# Nanobody substitutions against a thymidylate kinase-like protein

The target, a thymidylate kinase-like domain-containing protein from a marine sediment metagenome: MEQLIIFEGISGGGKTTLFTPVHRARNYEDLHIHRFTPTQWVYAQLHDRSVKVEQLQAVEQALEKIVPTLVVWCRPDPQVALDRKLAEGDPNLMEGDFVKADHLYWRYFNEVSTFTRVIELATDKLSVDTCVEIIIEVLREYEDPRS

The starting nanobody (VHH), numbered sequentially rather than by an antibody scheme: DVQLVESGGGLVQAGGSLRVSCAASGRTLLLYAMGWFRQAPGKEREFVAAINWNSGRTYYADSVKGRFTISRDSAKNTVYLQMNSLKPEDTAVYYCAAIRVGSRLRPSEASNYDYWGQGTQVTVSS

This is the structural model for those sequences.
């Protein structure tokens, strides 16, 4: 059964690392998106830009009517994410932005988002294999809720 | 499925302390968070505290913040609620609950919890 998987969270949060093994384990049957409405809202807040919250909510609701959707919120400690990006040699990263960004994602998921299926994964504490196992089991449980 | 069993309730004097426990069994891989709710006679069930299963992040109702501490022992699949400086207003049945992965991420909202224990009575005398 085809599902939509949206990988979300701060830079260095593990989204790209999880993308390929999840896609492979699902035999390439699902749609994947890297960042969507949560990132749009978070980046608007970080840059003091306005965003029409009602439009974001309407897009989320419309999407869930079209295809079963799972949002995977890759949420490590923001310092771990920063350290990962610094090791990659990305000089545009700023201390403090990661802490503020992490809090803004929390606010979006708790105060704004209308997505009904969201999982938060502590990608700094769980192995890649464990994260993949959790994601696959959530997708399978939707398809067969008695399993 | 996940099964939750509370223990540790009882009678305590105002100003005292008590710790309640909740042991989880079954498919705990699918747990996102565990939390405590309470319900006094004639009142609605209210959120007390929750802890994210994999990260250890904690959440508290304003009414208990600074007095109650939620913690977990992942090796034992158990969460604890340490209740200090207890008041008669804390008298209630305390329920353990769990959110499975794939549910909404509102740990203060009882409707998001998929599994519930039977409850344990906490009585605080004046």
């Amino acid at each position: 059964m085809e599902q939509l998987i949206i990988f979300e969270g701060i830079s260095g949060g593990g989204k790209t690392t999880l993308f390929t093994p999840v896609h492979r384990a699902r035999n390439y049957e699902d749609l994947h998106i890297h960042r969507f409405t949560p990132t749009q809202w978070v980046y608007a807040q970080l840059h003091d830009r306005s965003v029409k919250v009602e439009q974001l909510q309407a897009v989320e609701q419309a999407l869930e009517k079209i295809v079963p959707t799972l949002v995977v919120w890759c949420r490590p400690d923001p310092q771990v994410a920063l350290d990962r990006k610094l090791a990659e040699g990305d000089p545009n990263l700023m201390e403090g932005d990661f802490v503020k960004a992490d809090h803004l994602y929390w606010r979006y998921f708790n105060e704004v988002s209308t997505f009904t299926r969201v999982i938060e994964l502590a990608t700094d504490k769980l192995s890649v294999d464990t994260c993949v196992e959790i994601i696959i089991e959530v997708l399978r449980e939707y398809e067969d809720p008695r399993s | 499925d996940v099964q939750l069993v509370e223990s540790g309730g009882g009678l305590v004097q105002a100003g005292g302390s008590l710790r309640v426990s909740c042991a989880a069994s079954g498919r705990t891989l699918l747990l996102y968070a565990m939390g405590w709710f309470r319900q006094a006679p004639g009142k609605e069930r209210e959120f007390v505290a929750a802890i994210n299963w994999n990260s250890g992040r904690t959440y508290y109702a304003d009414s208990v913040k600074g007095r109650f501490t939620i913690s977990r022992d992942s090796a034992k699949n158990t969460v604890y609620l340490q209740m200090n400086s207890l008041k008669p207003e804390d008298t209630a049945v305390y329920y353990c609950a769990a959110i499975r992965v794939g549910s909404r991420l509102r740990p203060s909202e009882a409707s998001n919890y998929d599994y519930w224990g039977q409850g344990t009575q906490v009585t605080v005398s004046s």

All structures and binding effects here are computed predictions, not measurements.

## 1. Does Arg106 to Leu make the nanobody a better predicted binder?

No, a far worse one than the parent sequence, meaning the best design so far. The binder's Arg106, in CDR3, only grazes target Asn110, yet the mutant has no reliable pose. That contact cannot explain the drop; the positive charge may matter.

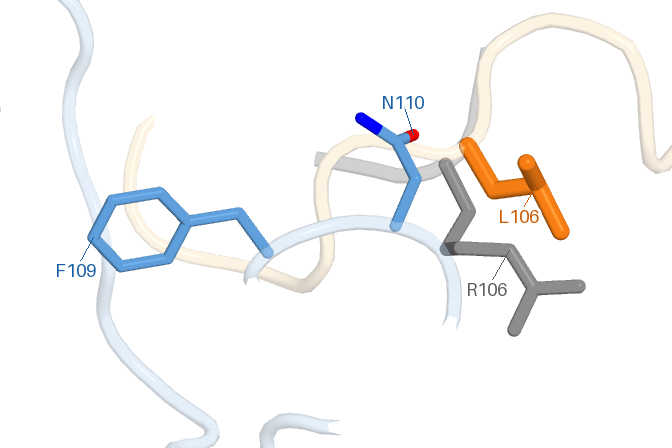
Arg106 to Leu near target Phe109 and Asn110, with the old side chain gray, the new one orange and target residues blue. In every panel, a dashed line is a polar contact in that particular model; the discussion ignores those that don't recur across predictions.

## 2. Would Gly102 to Asp change predicted binding?

Yes, it becomes far weaker, with no convincing pose. The binder's Gly102, in CDR3, lies lightly along target Thr116 to Ile119, where there is probably no room for a charged side chain.

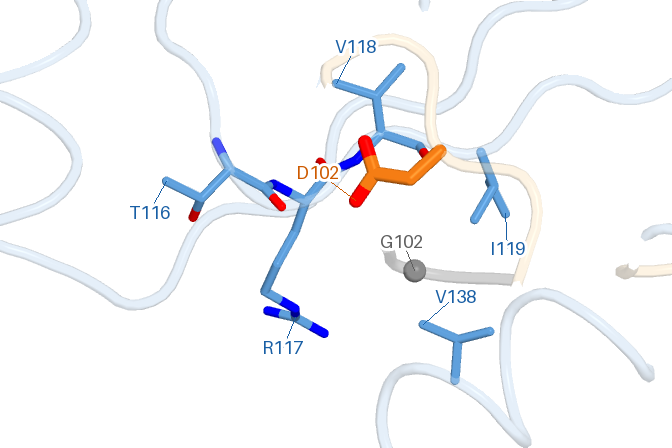
Gly102 to Asp, laid onto the parent's pose, beside target Thr116 to Ile119.

## 3. Which way does predicted binding move with Ser55 to Leu, Arg57 to Val and Arg106 to Ser?

Downward, and the pose becomes uncertain. In the parent's CDR2, Ser55 makes a backbone hydrogen bond to target Lys125, and Arg57 forms a salt bridge with target Glu120. Valine cannot replace that bridge, but no single substitution can be blamed.

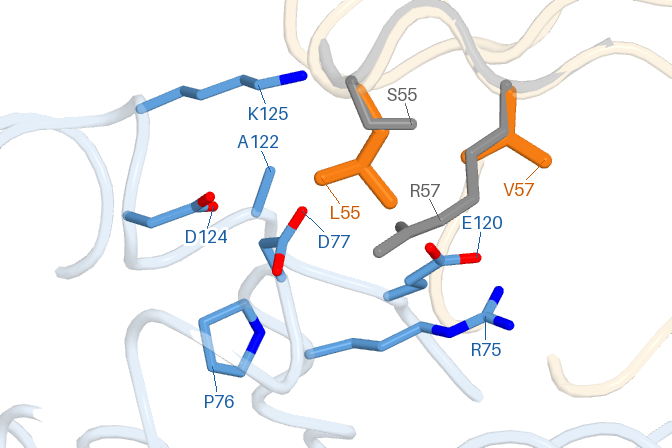
Ser55 to Leu and Arg57 to Val, laid onto the parent's pose, near target Arg75, Glu120 and Lys125.

## 4. Is Val101 to Ala predicted to mature affinity?

Yes, and this mutant becomes the parent sequence. Valine in CDR3 packs against target Ile119 and Val138, whereas alanine only brushes Ile134 and Val138. The smaller residue may let the loops settle closer: binder Leu30 gains target Ile134, and binder Leu105 gains target Phe109.

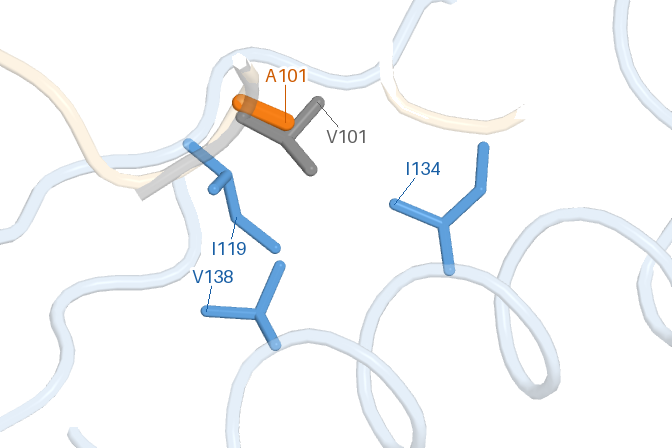
Val101 to Ala beside target Ile119, Ile134 and Val138.

## 5. How does the Leu105 to Glu mutant fare in the predictions?

It fares far worse. Leucine in CDR3 rests on target Trp73, Phe109 and Val118, while glutamate keeps no stable contact. This hydrophobic patch probably cannot repay the cost of stripping water from a carboxylate.

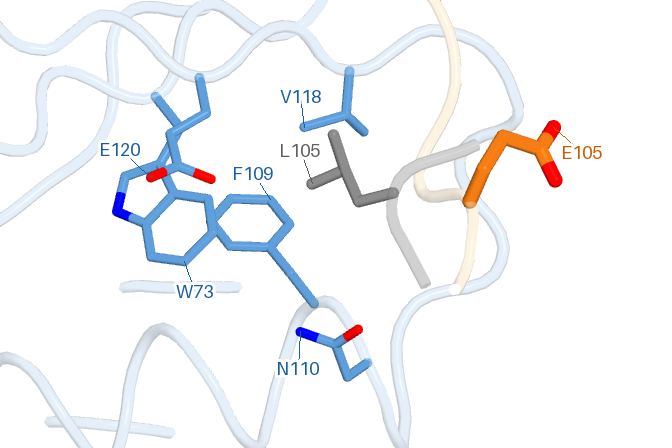
Leu105 to Glu at target Trp73, Phe109 and Val118.

## 6. Do Tyr32 to Asn, Arg106 to Lys and Pro107 to Met make a better predicted binder?

Yes, and all three carry forward, though the credit cannot be divided. In CDR1, Asn32 gives up tyrosine's hydrogen bond and packing with target Glu120. In CDR3, Lys106 still packs on target Asn110 but loses a hydrogen bond to its backbone, and Met107, like proline, makes only light contact.

The gain may come from elsewhere: binder Tyr59 hydrogen-bonds to target Arg75, and binder Arg57 swaps its salt bridge from target Glu120 to Asp102.

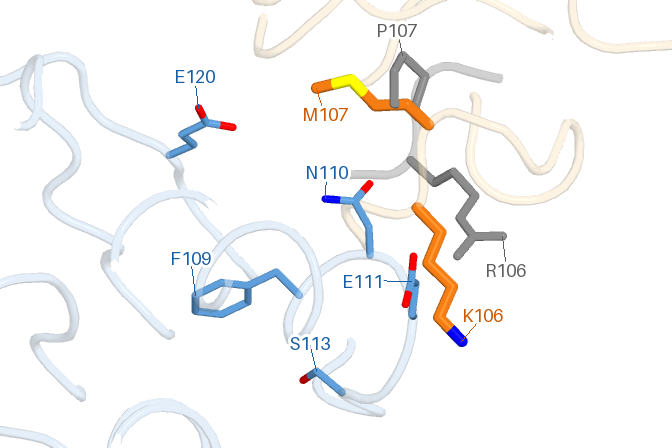
Arg106 to Lys and Pro107 to Met near target Asn110 and Glu120.

## 7. Would Arg57 to Tyr change predicted binding?

Yes, it becomes stronger, giving a new parent sequence. Arginine bridges to target Asp102 but sits near the like-charged Arg75. Tyrosine packs on the target helix at Asp102, His103 and Trp106, and hydrogen-bonds to Asp102 and the His103 backbone. A neutral ring plausibly adds packing while removing repulsion. Binder Asn32 also gains hydrogen bonds to the backbone of target Val118 and Glu120.

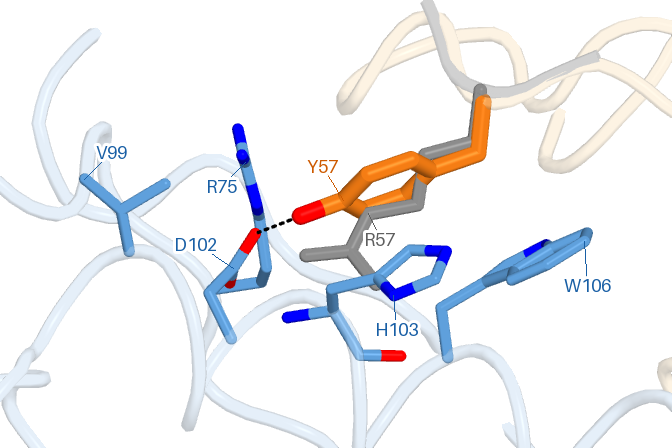
Arg57 to Tyr, with the old binder laid onto the new pose, among target Arg75, Asp102, His103 and Trp106.

## 8. Which way does predicted binding move with Asn32 to Gln?

Downward. Glutamine keeps those backbone hydrogen bonds and adds packing on target Ile119. However, binder Asn52 leaves target Trp106, and binder Asn54 loses its hydrogen bonds to target Arg75 and Glu120. The longer side chain may nudge CDR2 out of place.

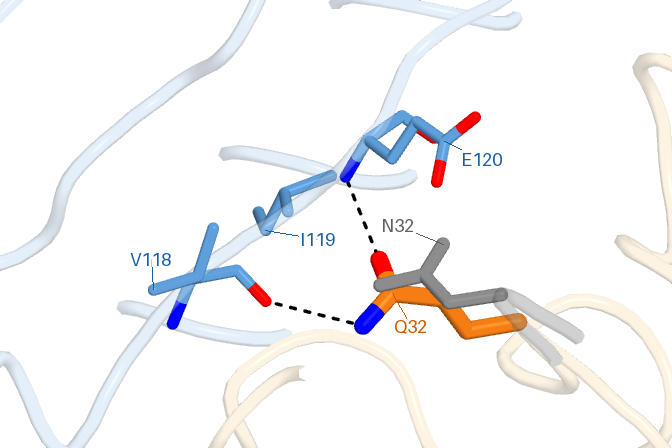
Asn32 to Gln beside target Val118, Ile119 and Glu120.

## 9. Is Ser55 to Thr predicted to mature affinity?

No, it erodes it sharply. Serine packs on target Arg75, whereas threonine meets Ala122 and Lys125 instead. The same binder Asn52 and Asn54 contacts disappear, suggesting that even an added methyl group disturbs CDR2.

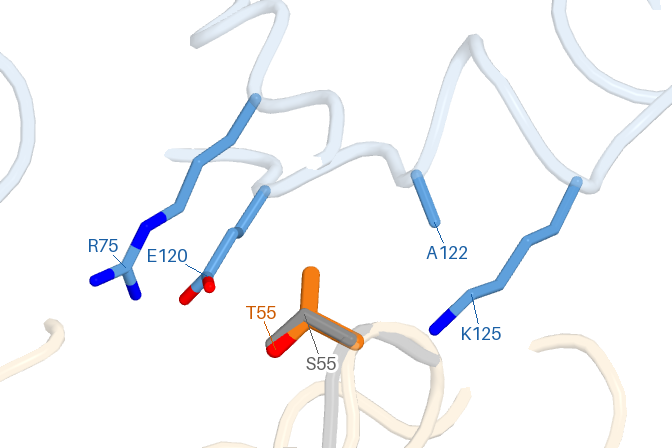
Ser55 to Thr, with the old binder laid onto the new pose, near target Arg75, Ala122 and Lys125.

## 10. How does the Met107 to Glu mutant fare in the predictions?

It fares worse. Methionine now packs on target Trp106 and Asn110. Glutamate adds a hydrogen bond to Asn110 but loses that packing, probably a poor trade beside an aromatic ring. The binder's Asn52 and Asn54 contacts go again, so their loss is not specific to one site.

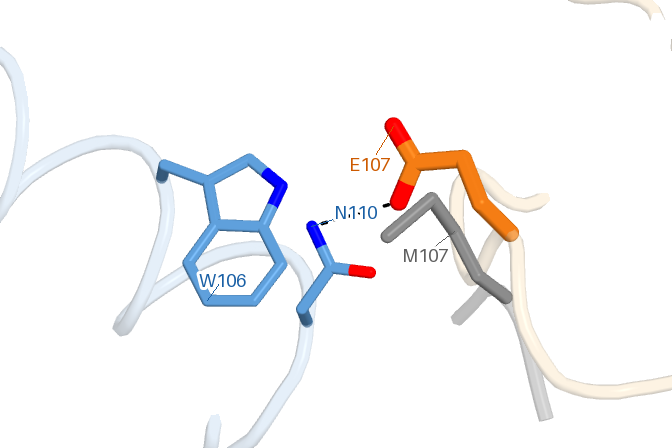
Met107 to Glu beside target Trp106 and Asn110.

## 11. Do Arg27 to Ser, Asn54 to Asp and Leu105 to Gly make a better predicted binder?

No, a far worse one, with no dependable pose. Serine cannot keep the CDR1 salt bridge to target Glu137, aspartate puts negative charge by target Glu120, and glycine leaves the hydrophobic patch bare. Any of these could contribute.

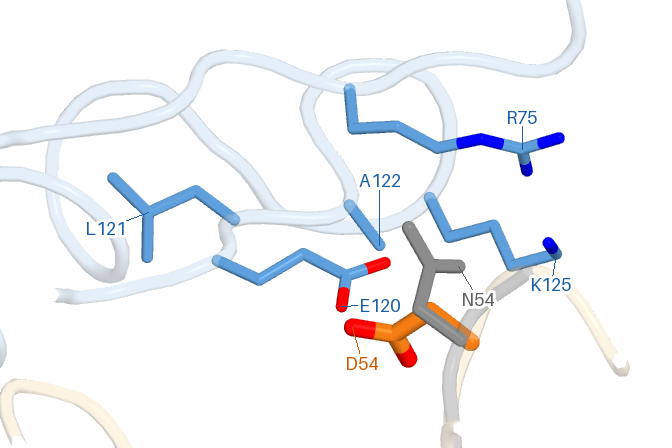
Asn54 to Asp, laid onto the parent's pose, near target Arg75, Glu120 and Ala122.

## 12. Would Asn32 to Tyr, Arg100 to Asn and Met107 to Ser change predicted binding?

Yes, it becomes far weaker, and the pose shifts. Tyr32 contacts target Glu120 but loses asparagine's bonds to the strand backbone. In CDR3, Asn100 lacks arginine's salt bridges to target Glu137 and Glu141, and Ser107 holds no steady contact. Their separate effects are unknown.

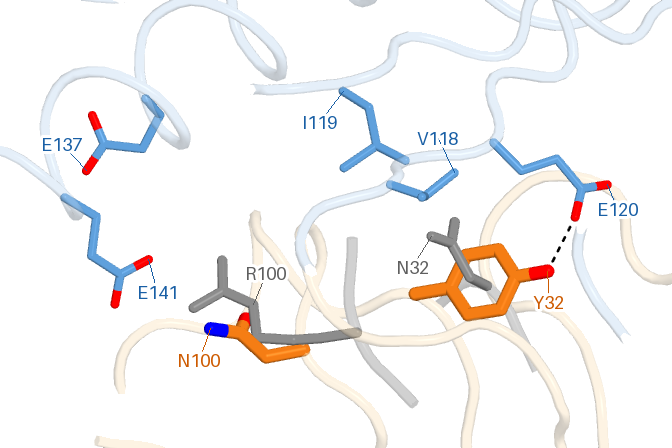
Asn32 to Tyr and Arg100 to Asn near target Val118, Glu120, Glu137 and Glu141.

## 13. Which way does predicted binding move with Asn54 to Tyr?

Steeply downward. Asparagine in CDR2 hydrogen-bonds to target Glu120 and the Arg75 backbone, and packs on Glu120 and Ala122. Tyrosine trades all this for packing on Leu126, and seems too bulky for the polar niche.

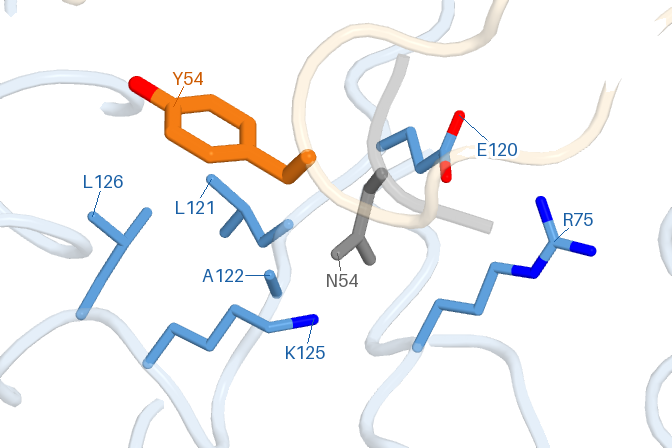
Asn54 to Tyr near target Arg75, Glu120, Ala122 and Leu126.

## 14. Is Arg100 to Lys predicted to mature affinity?

No, it stays about flat, so the parent sequence is kept. Lysine only skims target Glu141, without arginine's salt bridges to Glu137 and Glu141. Those bridges may be worth little, or a nearby positive charge may suffice.

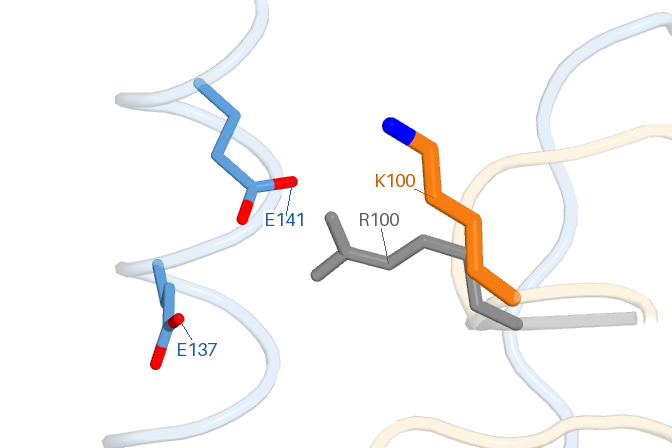
Arg100 to Lys beside target Glu137 and Glu141.

## 15. How does the mutant with Tyr57 to His, Tyr59 to His and Ser103 to Thr fare in the predictions?

It fares far worse. Binder His59 still packs on target Trp106, and binder Thr103 keeps its backbone pairing with target Val118. Binder His57, though, leaves the target helix for Arg75. That makes it the likeliest cause, although it is not tested alone.

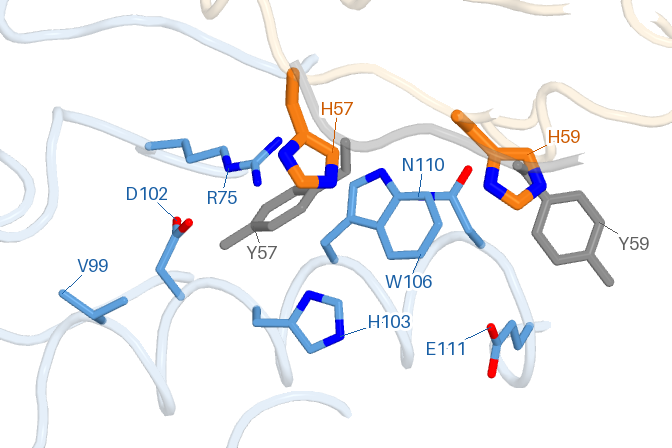
Tyr57 to His and Tyr59 to His near target Arg75, Asp102, His103 and Trp106.

## 16. Does Tyr59 to Thr make a better predicted binder?

No, a far worse one. Tyrosine in CDR2 packs against target Trp106, which threonine scarcely reaches. Binder Asn52 also loses Trp106, so the large ring may help anchor the whole loop.

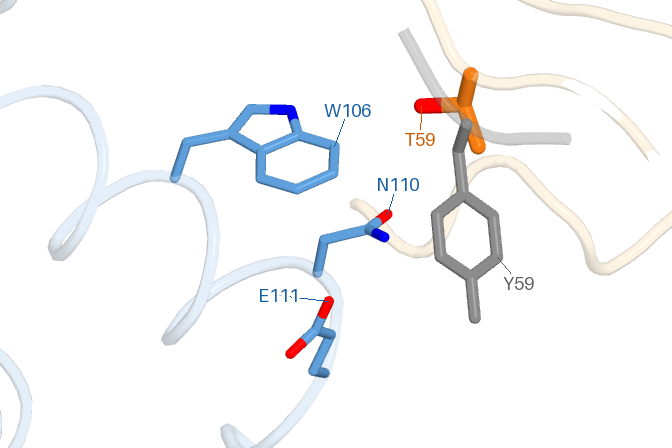
Tyr59 to Thr near target Trp106 and Asn110.

## 17. Would Leu105 to Asp change predicted binding?

Yes, it becomes far weaker, and no trustworthy pose emerges. Like glutamate, aspartate offers a charge where leucine covers target Trp73, Phe109 and Val118, supporting the inference that this patch needs a hydrophobic partner.

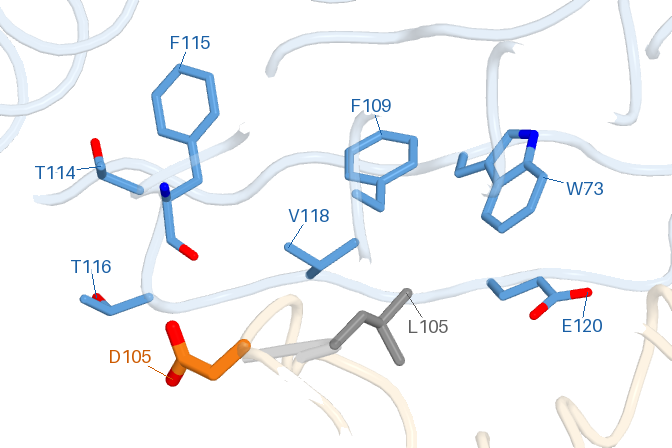
Leu105 to Asp, laid onto the parent's pose, at target Trp73, Phe109 and Val118.

## The final design and what this target wants

The best design is mutant 7, which carries Tyr32 to Asn, Arg57 to Tyr, Val101 to Ala, Arg106 to Lys and Pro107 to Met. It is predicted to bind far better than the start, with a confidently modelled interface.

Its sequence: DVQLVESGGGLVQAGGSLRVSCAASGRTLLLNAMGWFRQAPGKEREFVAAINWNSGYTYYADSVKGRFTISRDSAKNTVYLQMNSLKPEDTAVYYCAAIRAGSRLKMSEASNYDYWGQGTQVTVSS

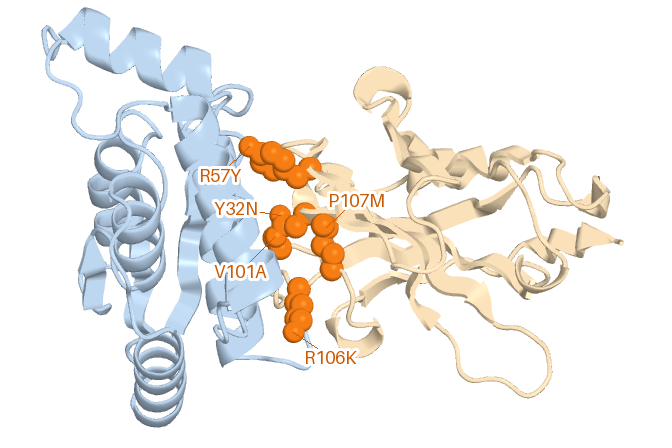
The final complex, with the target pale blue, the binder pale orange and side chains that differ from the start as orange spheres.

The predictions favor a CDR3 whose backbone, from Gly102 to Arg104, pairs with the target at Val118 and Thr116. They favor small residues at binder positions 101 and 102, and a hydrophobic Leu105 on target Trp73, Phe109 and Val118.

Around target Trp106, they favor aromatic rings at binder positions 57 and 59, with methionine at 107. Near target Glu120 and Arg75, they favor compact, neutral, polar residues: binder Asn32, Asn54 and Ser55. Arginine and lysine serve about equally at binder position 100, and a positive residue seems safest at binder position 106.

They disfavor acids at binder positions 102, 105 and 107, extra bulk at 32, 54 and 55, and losing the ring at 59. An added local contact is no guarantee of improvement if the CDR2 contacts are lost with it.